Nanobody variants against a Nonomuraea acyl carrier protein

Target, the Nonomuraea acyl carrier protein: MKSEWERSLSRIWAEELGLNAADPHSDFFAAGGTSLQAVRLAGRVRRELRRDMEIDTLVEHPTLGALTAFLARGDSGPATPSRPA

Starting nanobody, numbered sequentially along its chain: DVQLVESGGGLVQPGGSLRLSCAYSGSVSGVLFMDWYRQAPGKERELVAGIVIRRGRRADSTNYADSVKGRFTISRDSAKNTVYLQMNSLKPEDTAVYYCNAIQAEGYDYDEYWGQGTQVTVSS

A model of the two together, with the target as the first chain:
């Protein structure tokens, strides 16, 4: 069963790539993701999902499945509740 | 800071080939993305090709604009800190100033660097 933030990550991923649904095994960059889309993805994860994500995280974990697993390592709850601009 | 030096532009007939180079130097740690853009007169700058720089021996990931797929190839020589754009089967619509771009990541932020641009002219 996926958590709320995991479902939202899948949606953000699909939206950035212009897809109807995310494929958890597809590489973001091989699917046509650009550098600008990668930067936007990282920012949206931080702002919308309140999870810490550095820009290089996607390069190191470039599938939705790998990214989800990496981000879940800190999963004791959401990150800081305050919203950055 | 990252410095980018472009070379290889010129005048070529339709159907011809050119190879652009972008040497990157300086404080290059954290450079994650290198892209080629182009801007034709009266048009907005557009992404042409990009390469994702991976650590170690992992293969780099590449992407292309639809208009250049199958004709252009981006590649990297890590030993020379140089990214190339091989342009084959050139068409008049490829005429533009071509720019090298680098994105260097640091945590949640990034810096963006641009080359001076090199003119490519495809004249029938």
């Amino acid at each position: 069963m996926k958590s709320e933030w995991e479902r939202s990550l899948s949606r953000i991923w699909a939206e950035e790539l212009g897809l109807n649904a995310a494929d958890p095994h597809s590489d973001f960059f091989a699917a046509g993701g650009t550098s600008l889309q990668a930067v936007r993805l990282a920012g949206r994860v931080r702002r919308e999902l309140r999870r810490d994500m550095e820009i290089d995280t996607l390069v190191e974990h470039p599938t939705l499945g790998a990214l989800t697993a990496f981000l879940a390592r800190g999963d004791s709850g959401p990150a800081t509740p305050s919203r950055p601009a | 800071d990252v410095q980018l030096v472009e070379s290889g532009g010129g005048l070529v007939q339709p159907g011809g080939s050119l190879r652009l180079s972008c040497a990157y130097s300086g404080s290059v740690s954290g450079v994650l993305f290198m892209d080629w853009y182009r801007q034709a007169p009266g048009k907005e700058r557009e992404l042409v090709a990009g390469i994702v720089i991976r650590r170690g021996r992992r293969a780099d990931s590449t992407n292309y604009a639809d208009s250049v797929k199958g004709r252009f190839t981006i590649s990297r020589d890590s030993a020379k800190n140089t990214v190339y754009l091989q342009m084959n089967s050139l068409k008049p619509e490829d005429t533009a100033v071509y720019y090298c771009n680098a994105i260097q990541a640091e945590g949640y932020d990034y810096d963006e660097y641009w080359g001076q641009g090199t003119q490519v002219t495809v004249s029938s």

All structures here are computed, and every verdict on binding is a prediction from the modeled interface, not a measurement.

1. L32G, V52W and D109S modify the starting nanobody, the initial template. Its Leu32 (CDR1) lies against target Ile55, Asp56 and Val59, Val52 (CDR2) meets target Phe29 and Val59, and Asp109 (CDR3) grazes target Ile55. The result is a large predicted loss. Gly32 and Ser109 make no lasting contact, Trp52 adds a hydrogen bond to target Ser35, and the pose shifts. Removing leucine while enlarging valine probably spoils the hydrophobic fit.

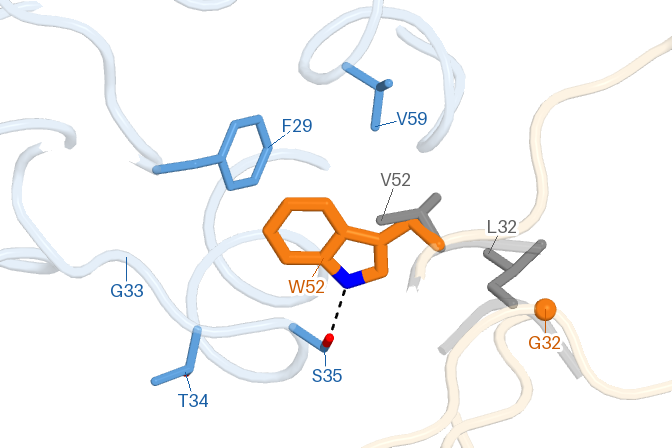
V52W and L32G near target Phe29, Ser35 and Val59, with the old binder laid onto the new pose (old side chains gray, new orange, target blue). Only one of the repeated predictions is pictured each time, with dashes for its possible hydrogen bonds; the text goes by what most predictions agree on, which may be fewer bonds.

2. F33I, G107H and Y108D alter CDR1 and CDR3. Phe33 contacts target Phe29, Ser35 and Val59, Gly107 forms a backbone hydrogen bond with target Ile55, and Tyr108 rests against target Arg46, Met53 and Glu54. Computed binding goes down. In a different pose, Asp108 pairs with target Arg46 and Arg47, His107 hydrogen-bonds to that Arg46, and Ile33 reaches only target Ile55. The polar gains apparently cannot replace the aromatic packing.

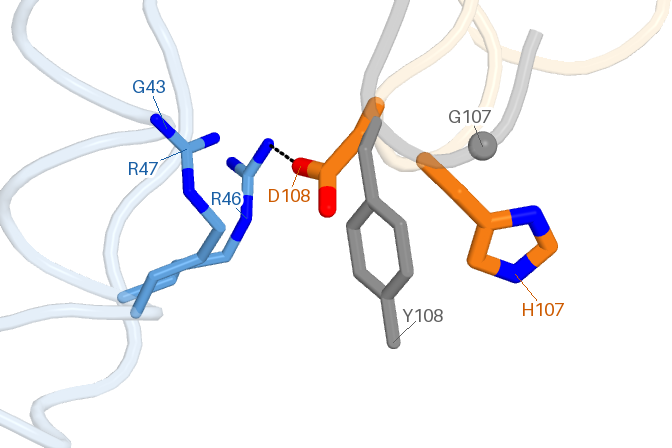
Y108D and G107H near target Arg46 and Arg47, with the old binder laid onto the new pose.

3. A105E, G107F and D109N replace CDR3 residues that all touch target Ile55, Gly107 through its backbone. This variant is a much poorer predicted binder. Glu105 keeps its contact, the others lose theirs, and the shifted pose pulls binder Leu32 off target Ile55 and Asp56. The loop may lack room for the added bulk.

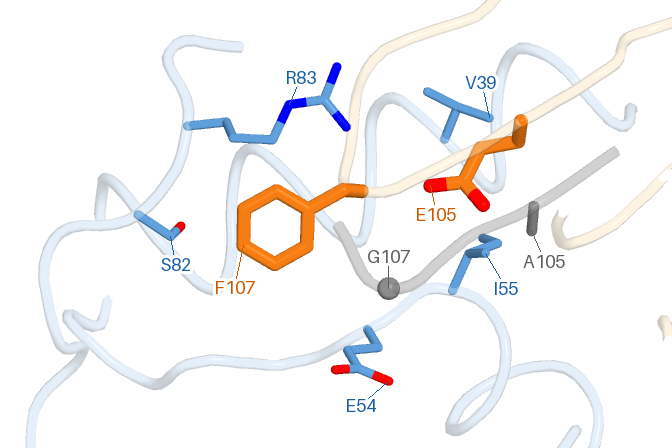
A105E and G107F with target Val39, Glu54 and Ile55.

4. F33W enlarges the ring beside target Phe29 and Val59, while R54Q and R55Q neutralize CDR2 arginines. Arg54 pairs with target Asp27, and Arg55 with target Asp56 and Glu60. Computed binding falls sharply. No reliable pose emerges, so crowding and lost charge pairing are only possible explanations.

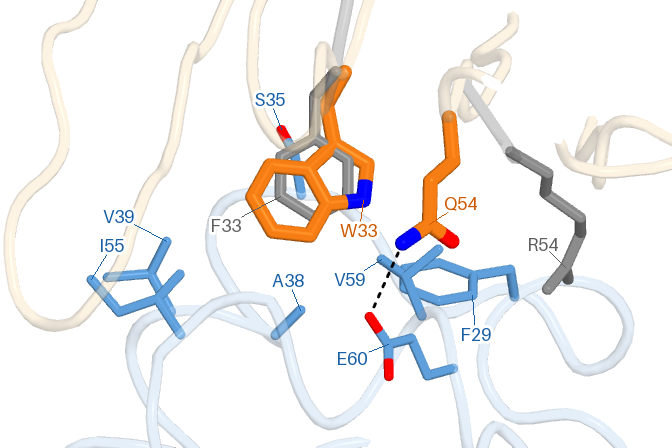
F33W and R54Q with target Phe29, Ser35, Val59 and Glu60.

5. L32M, F33T and V52M exchange the hydrophobic residues gathered around target Val59. A large predicted loss follows, and the model cannot place the nanobody with certainty. Flexible methionines and a small threonine may reproduce the cluster's shape poorly.

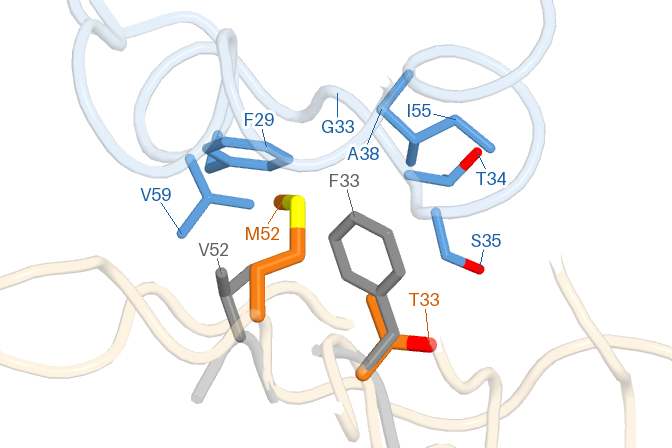
F33T and V52M laid onto the earlier design's pose, near target Phe29, Ser35 and Val59.

6. F33H and V52R change residues touching target Phe29 and Val59, and I103N changes a CDR3 residue that brushes target Ser35. Predicted binding is far weaker, with no dependable pose. Burying polar or charged groups against this nonpolar patch is likely to be costly.

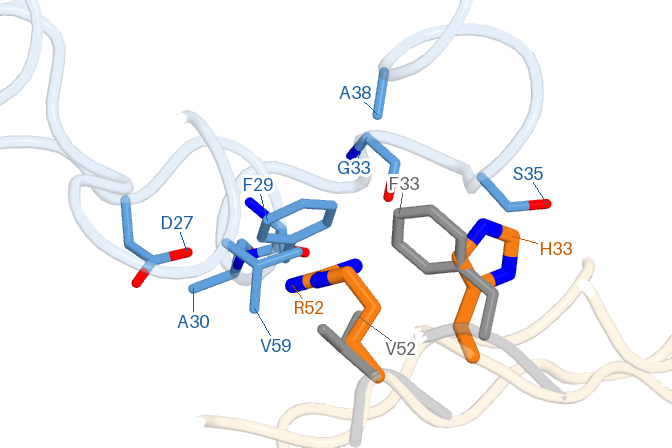
F33H and V52R laid onto the earlier design's pose, near target Phe29, Ser35 and Val59.

7. A105G, Y108L and Y110H shrink CDR3 side chains. Ala105 touches target Ile55, Tyr108 lies along target Arg46, Met53 and Glu54, and Tyr110 covers target Val39 and Ile55. This is a better predicted binder and becomes the template. Leu108 meets target Asp52 and hydrogen-bonds through the backbone to target Arg46, while His110 keeps tyrosine's partners. Gly105 and Gly107 release target Ile55, which binder Phe33 now reaches. A slimmer loop may let that ring settle in, though no single mutation can be credited.

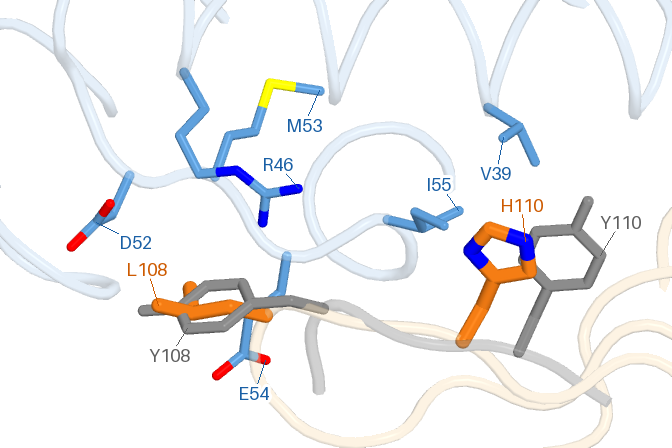
Y108L and Y110H with target Val39, Arg46, Asp52 and Ile55.

8. R55Y removes the arginine paired with target Glu60, while G107E and D109E place glutamates where the template skims target Glu54 and Ile55. Computed binding drops steeply. The nanobody docks differently, with Glu107 pairing with target Arg46 and neither Tyr55 nor Glu109 engaged. The new salt bridge seems a poor trade for the original arrangement.

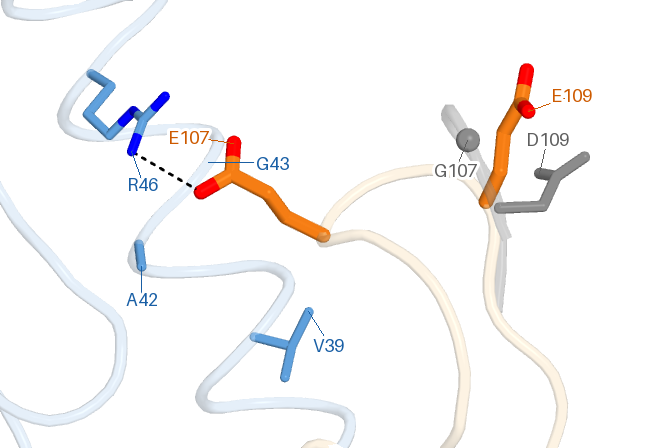
G107E and D109E near target Gly43 and Arg46, with the old binder laid onto the new pose.

9. L32M, R55N and R58Y replace the leucine on target Ile55, Asp56 and Val59, the arginine on target Glu60, and a CDR2 arginine without a steady partner. The outcome is a predicted loss. Met32 preserves leucine's contacts and Tyr58 reaches target Pro62, but Asn55 holds nothing. The missing salt bridge is a plausible cause.

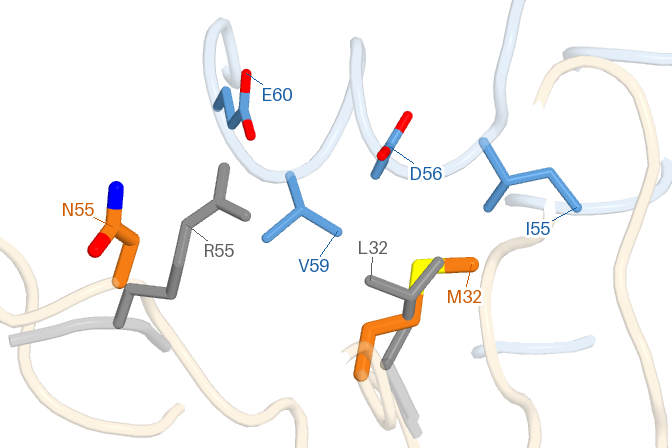
L32M and R55N with target Ile55, Asp56, Val59 and Glu60.

10. R54G deletes the side chain paired with target Asp27, D109S changes a residue grazing target Ile55, and H110Y restores tyrosine over target Val39 and Ile55. Computed binding is about level, and the template stays. Gly54 loses the salt bridge, while Ser109 and Tyr110 keep the earlier contacts. Unless the effects cancel, that bridge is dispensable and either ring serves at 110.

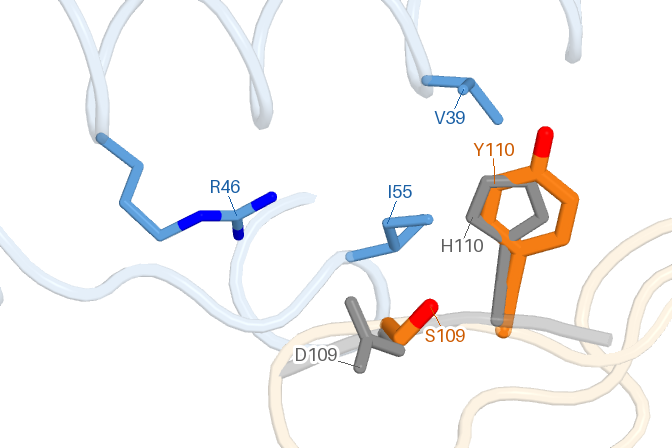
H110Y and D109S with target Val39, Arg46 and Ile55.

11. F33Y adds a hydroxyl to the ring now touching target Phe29, Ser35, Ala38, Ile55 and Val59. R55H and H110F replace the partners of target Glu60 and of target Val39 and Ile55, respectively. The predicted loss is large. Tyr33 hydrogen-bonds to the target's Ile55 backbone but leaves Phe29 and Ala38, His55 disengages, and Phe110 slides toward target Leu36. Accommodating the hydroxyl may drive the shift in pose.

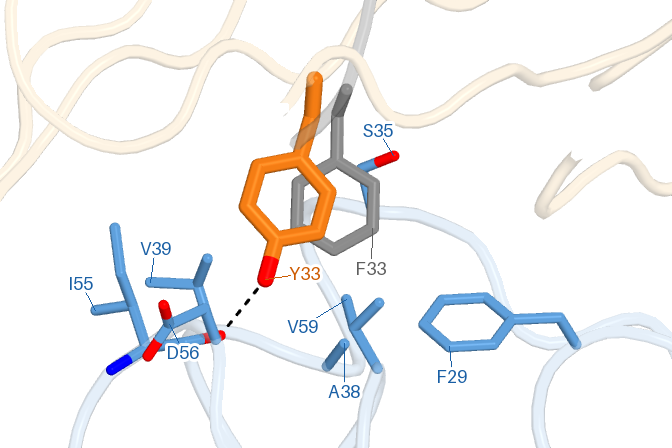
F33Y with target Phe29, Ser35, Ala38, Ile55 and Val59.

12. L32K, F33Y and I53R affect the CDR1 pair over target Ile55 and Val59, plus a CDR2 isoleucine that only brushes that valine. The variant is a far poorer predicted binder, and its placement is uncertain. Charged side chains probably suit this hydrophobic surface badly.

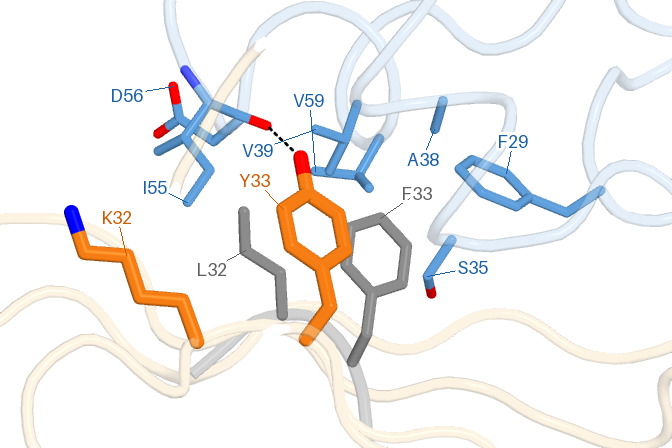
F33Y and L32K with target Phe29, Ile55, Asp56 and Val59.

13. R58K, G107S and D109I change peripheral residues: Arg58 has no steady partner, and Gly107 and Asp109 graze target Glu54 and Ile55. Computed binding goes down. None of the replacements holds the target, and binder Leu108 leaves target Asp52. Contacts explain little here, though the loop may need glycine's flexibility.

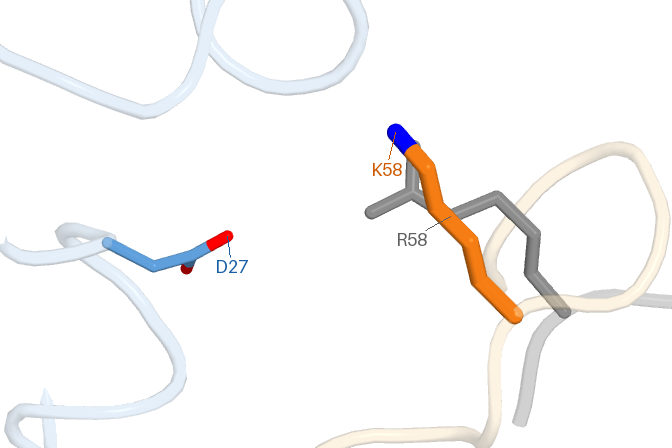
R58K with target Asp27.

14. L32P and F33Y alter the CDR1 pair over target Ile55 and Val59, and L108F replaces the leucine beside target Arg46 and Asp52. Predicted binding declines heavily. Phe108 spreads onto target Met53 and Glu54, but Pro32 retains only target Asp56, and Tyr33 again hydrogen-bonds to the target's Ile55 backbone in a shifted pose. Broader CDR3 contact seems unable to offset a disturbed CDR1.

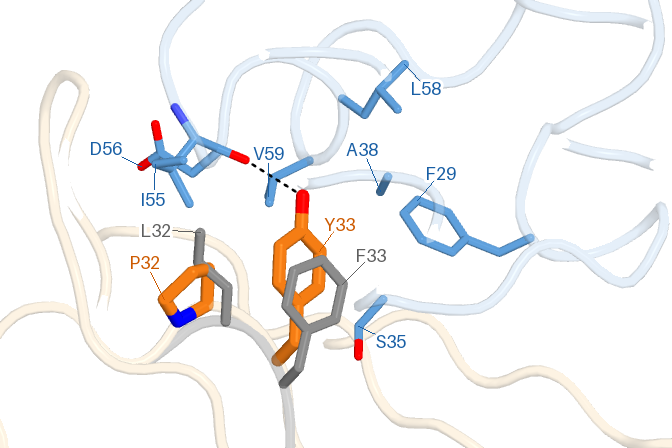
F33Y and L32P with target Phe29, Ile55, Asp56 and Val59.

15. L32G strips the side chain from target Ile55, Asp56 and Val59, while R54Y and R55E replace the partners of target Asp27 and Glu60. A large predicted loss results, without a trustworthy pose. Glu55 would probably repel the acidic surface, compounding the lost packing.

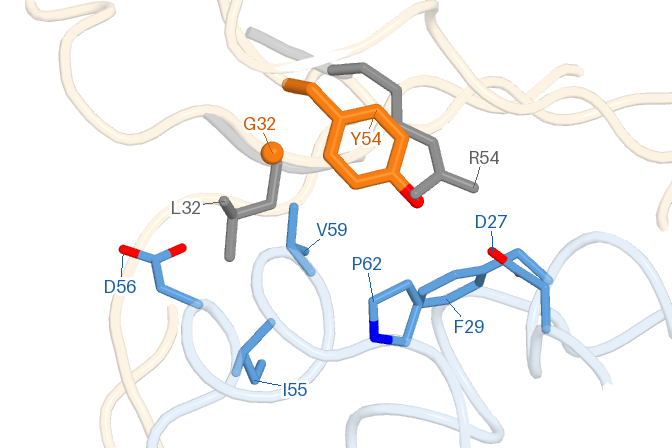
R54Y and L32G with target Asp27, Phe29, Ile55 and Val59.

16. F33T removes the central ring, D35E lengthens the CDR1 residue hydrogen-bonded to target Ser35, and L108K puts a charge where leucine meets target Arg46 and Asp52. Computed binding goes far down, and no clear pose is found. Threonine likely underfills the ring's site, although the other mutations may contribute.

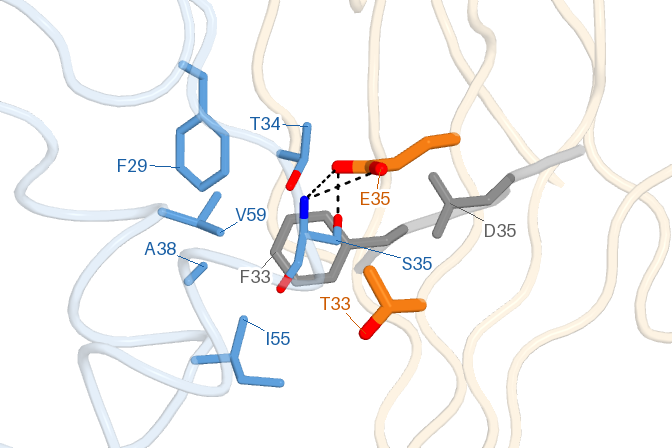
F33T and D35E with target Phe29, Ser35, Ile55 and Val59.

17. D109S, D111I and E112D lie late in CDR3, where Asp109 skims target Ile55 and Asp111 and Glu112 have no steady partners. The result is a predicted gain, and this variant becomes the template. The replacements add no contacts, so the cause is unclear. Reduced negative charge may help near the target's acidic residues, or the loop may sit more favorably.

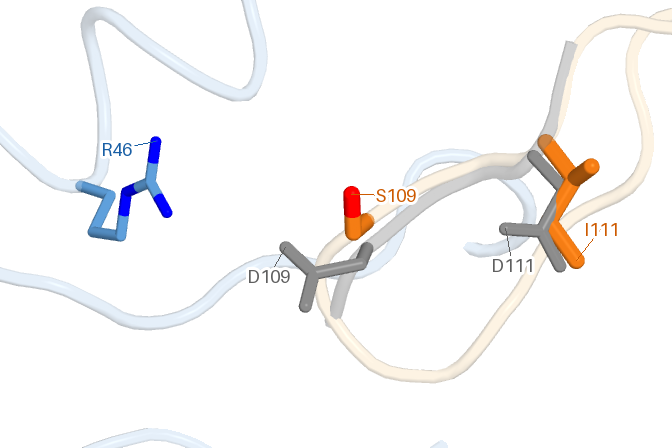
D109S and D111I with target Arg46.

18. R57D in CDR2 and Q104K and E106L in CDR3 replace residues with no lasting target contact. Predicted binding is essentially unchanged, so the template stands. The new side chains also stay free, consistent with tolerant positions, although binder Arg58 loses a salt bridge that the template makes with target Glu60.

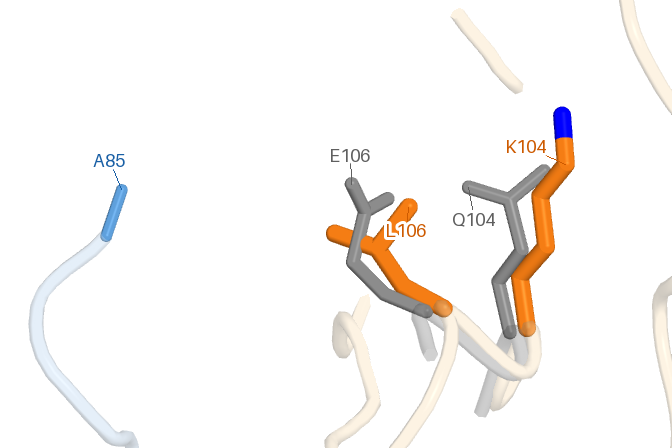
E106L and Q104K with target Ala85.

The best design is variant 17, a better predicted binder than the start, with a confidently modeled interface. It carries A105G, Y108L, D109S, Y110H, D111I and E112D.

Final sequence: DVQLVESGGGLVQPGGSLRLSCAYSGSVSGVLFMDWYRQAPGKERELVAGIVIRRGRRADSTNYADSVKGRFTISRDSAKNTVYLQMNSLKPEDTAVYYCNAIQGEGLSHIDYWGQGTQVTVSS

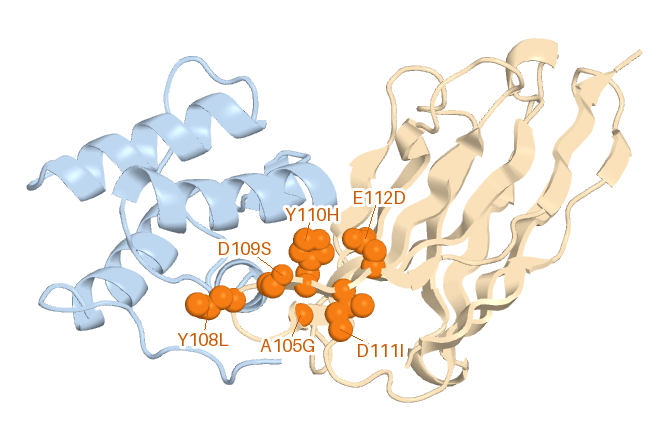
The whole final complex, with the target pale blue, the binder pale orange and side chains that differ from the start as orange spheres.

The predictions favor covering target Phe29, Ala38, Ile55 and Val59 with closely fitting nonpolar side chains: binder Leu32, Phe33 and Val52. Around these, the favored design keeps binder Asp35 hydrogen-bonded to target Ser35, framework Leu47 and Asn63 against target Thr34, and Arg55, supported by Arg58, paired with target Glu60. Binder Arg54 appears less important. In CDR3, the models prefer glycine at 107, accept leucine at 108 and histidine or tyrosine at 110 over target Val39 and Ile55, and may reward less negative charge at 109 and 111.

They disfavor polar or resized residues in the hydrophobic cluster, loss of binder Arg55, and new contacts that come with a displaced pose. Because every variant combines mutations, these preferences for individual positions remain inferences.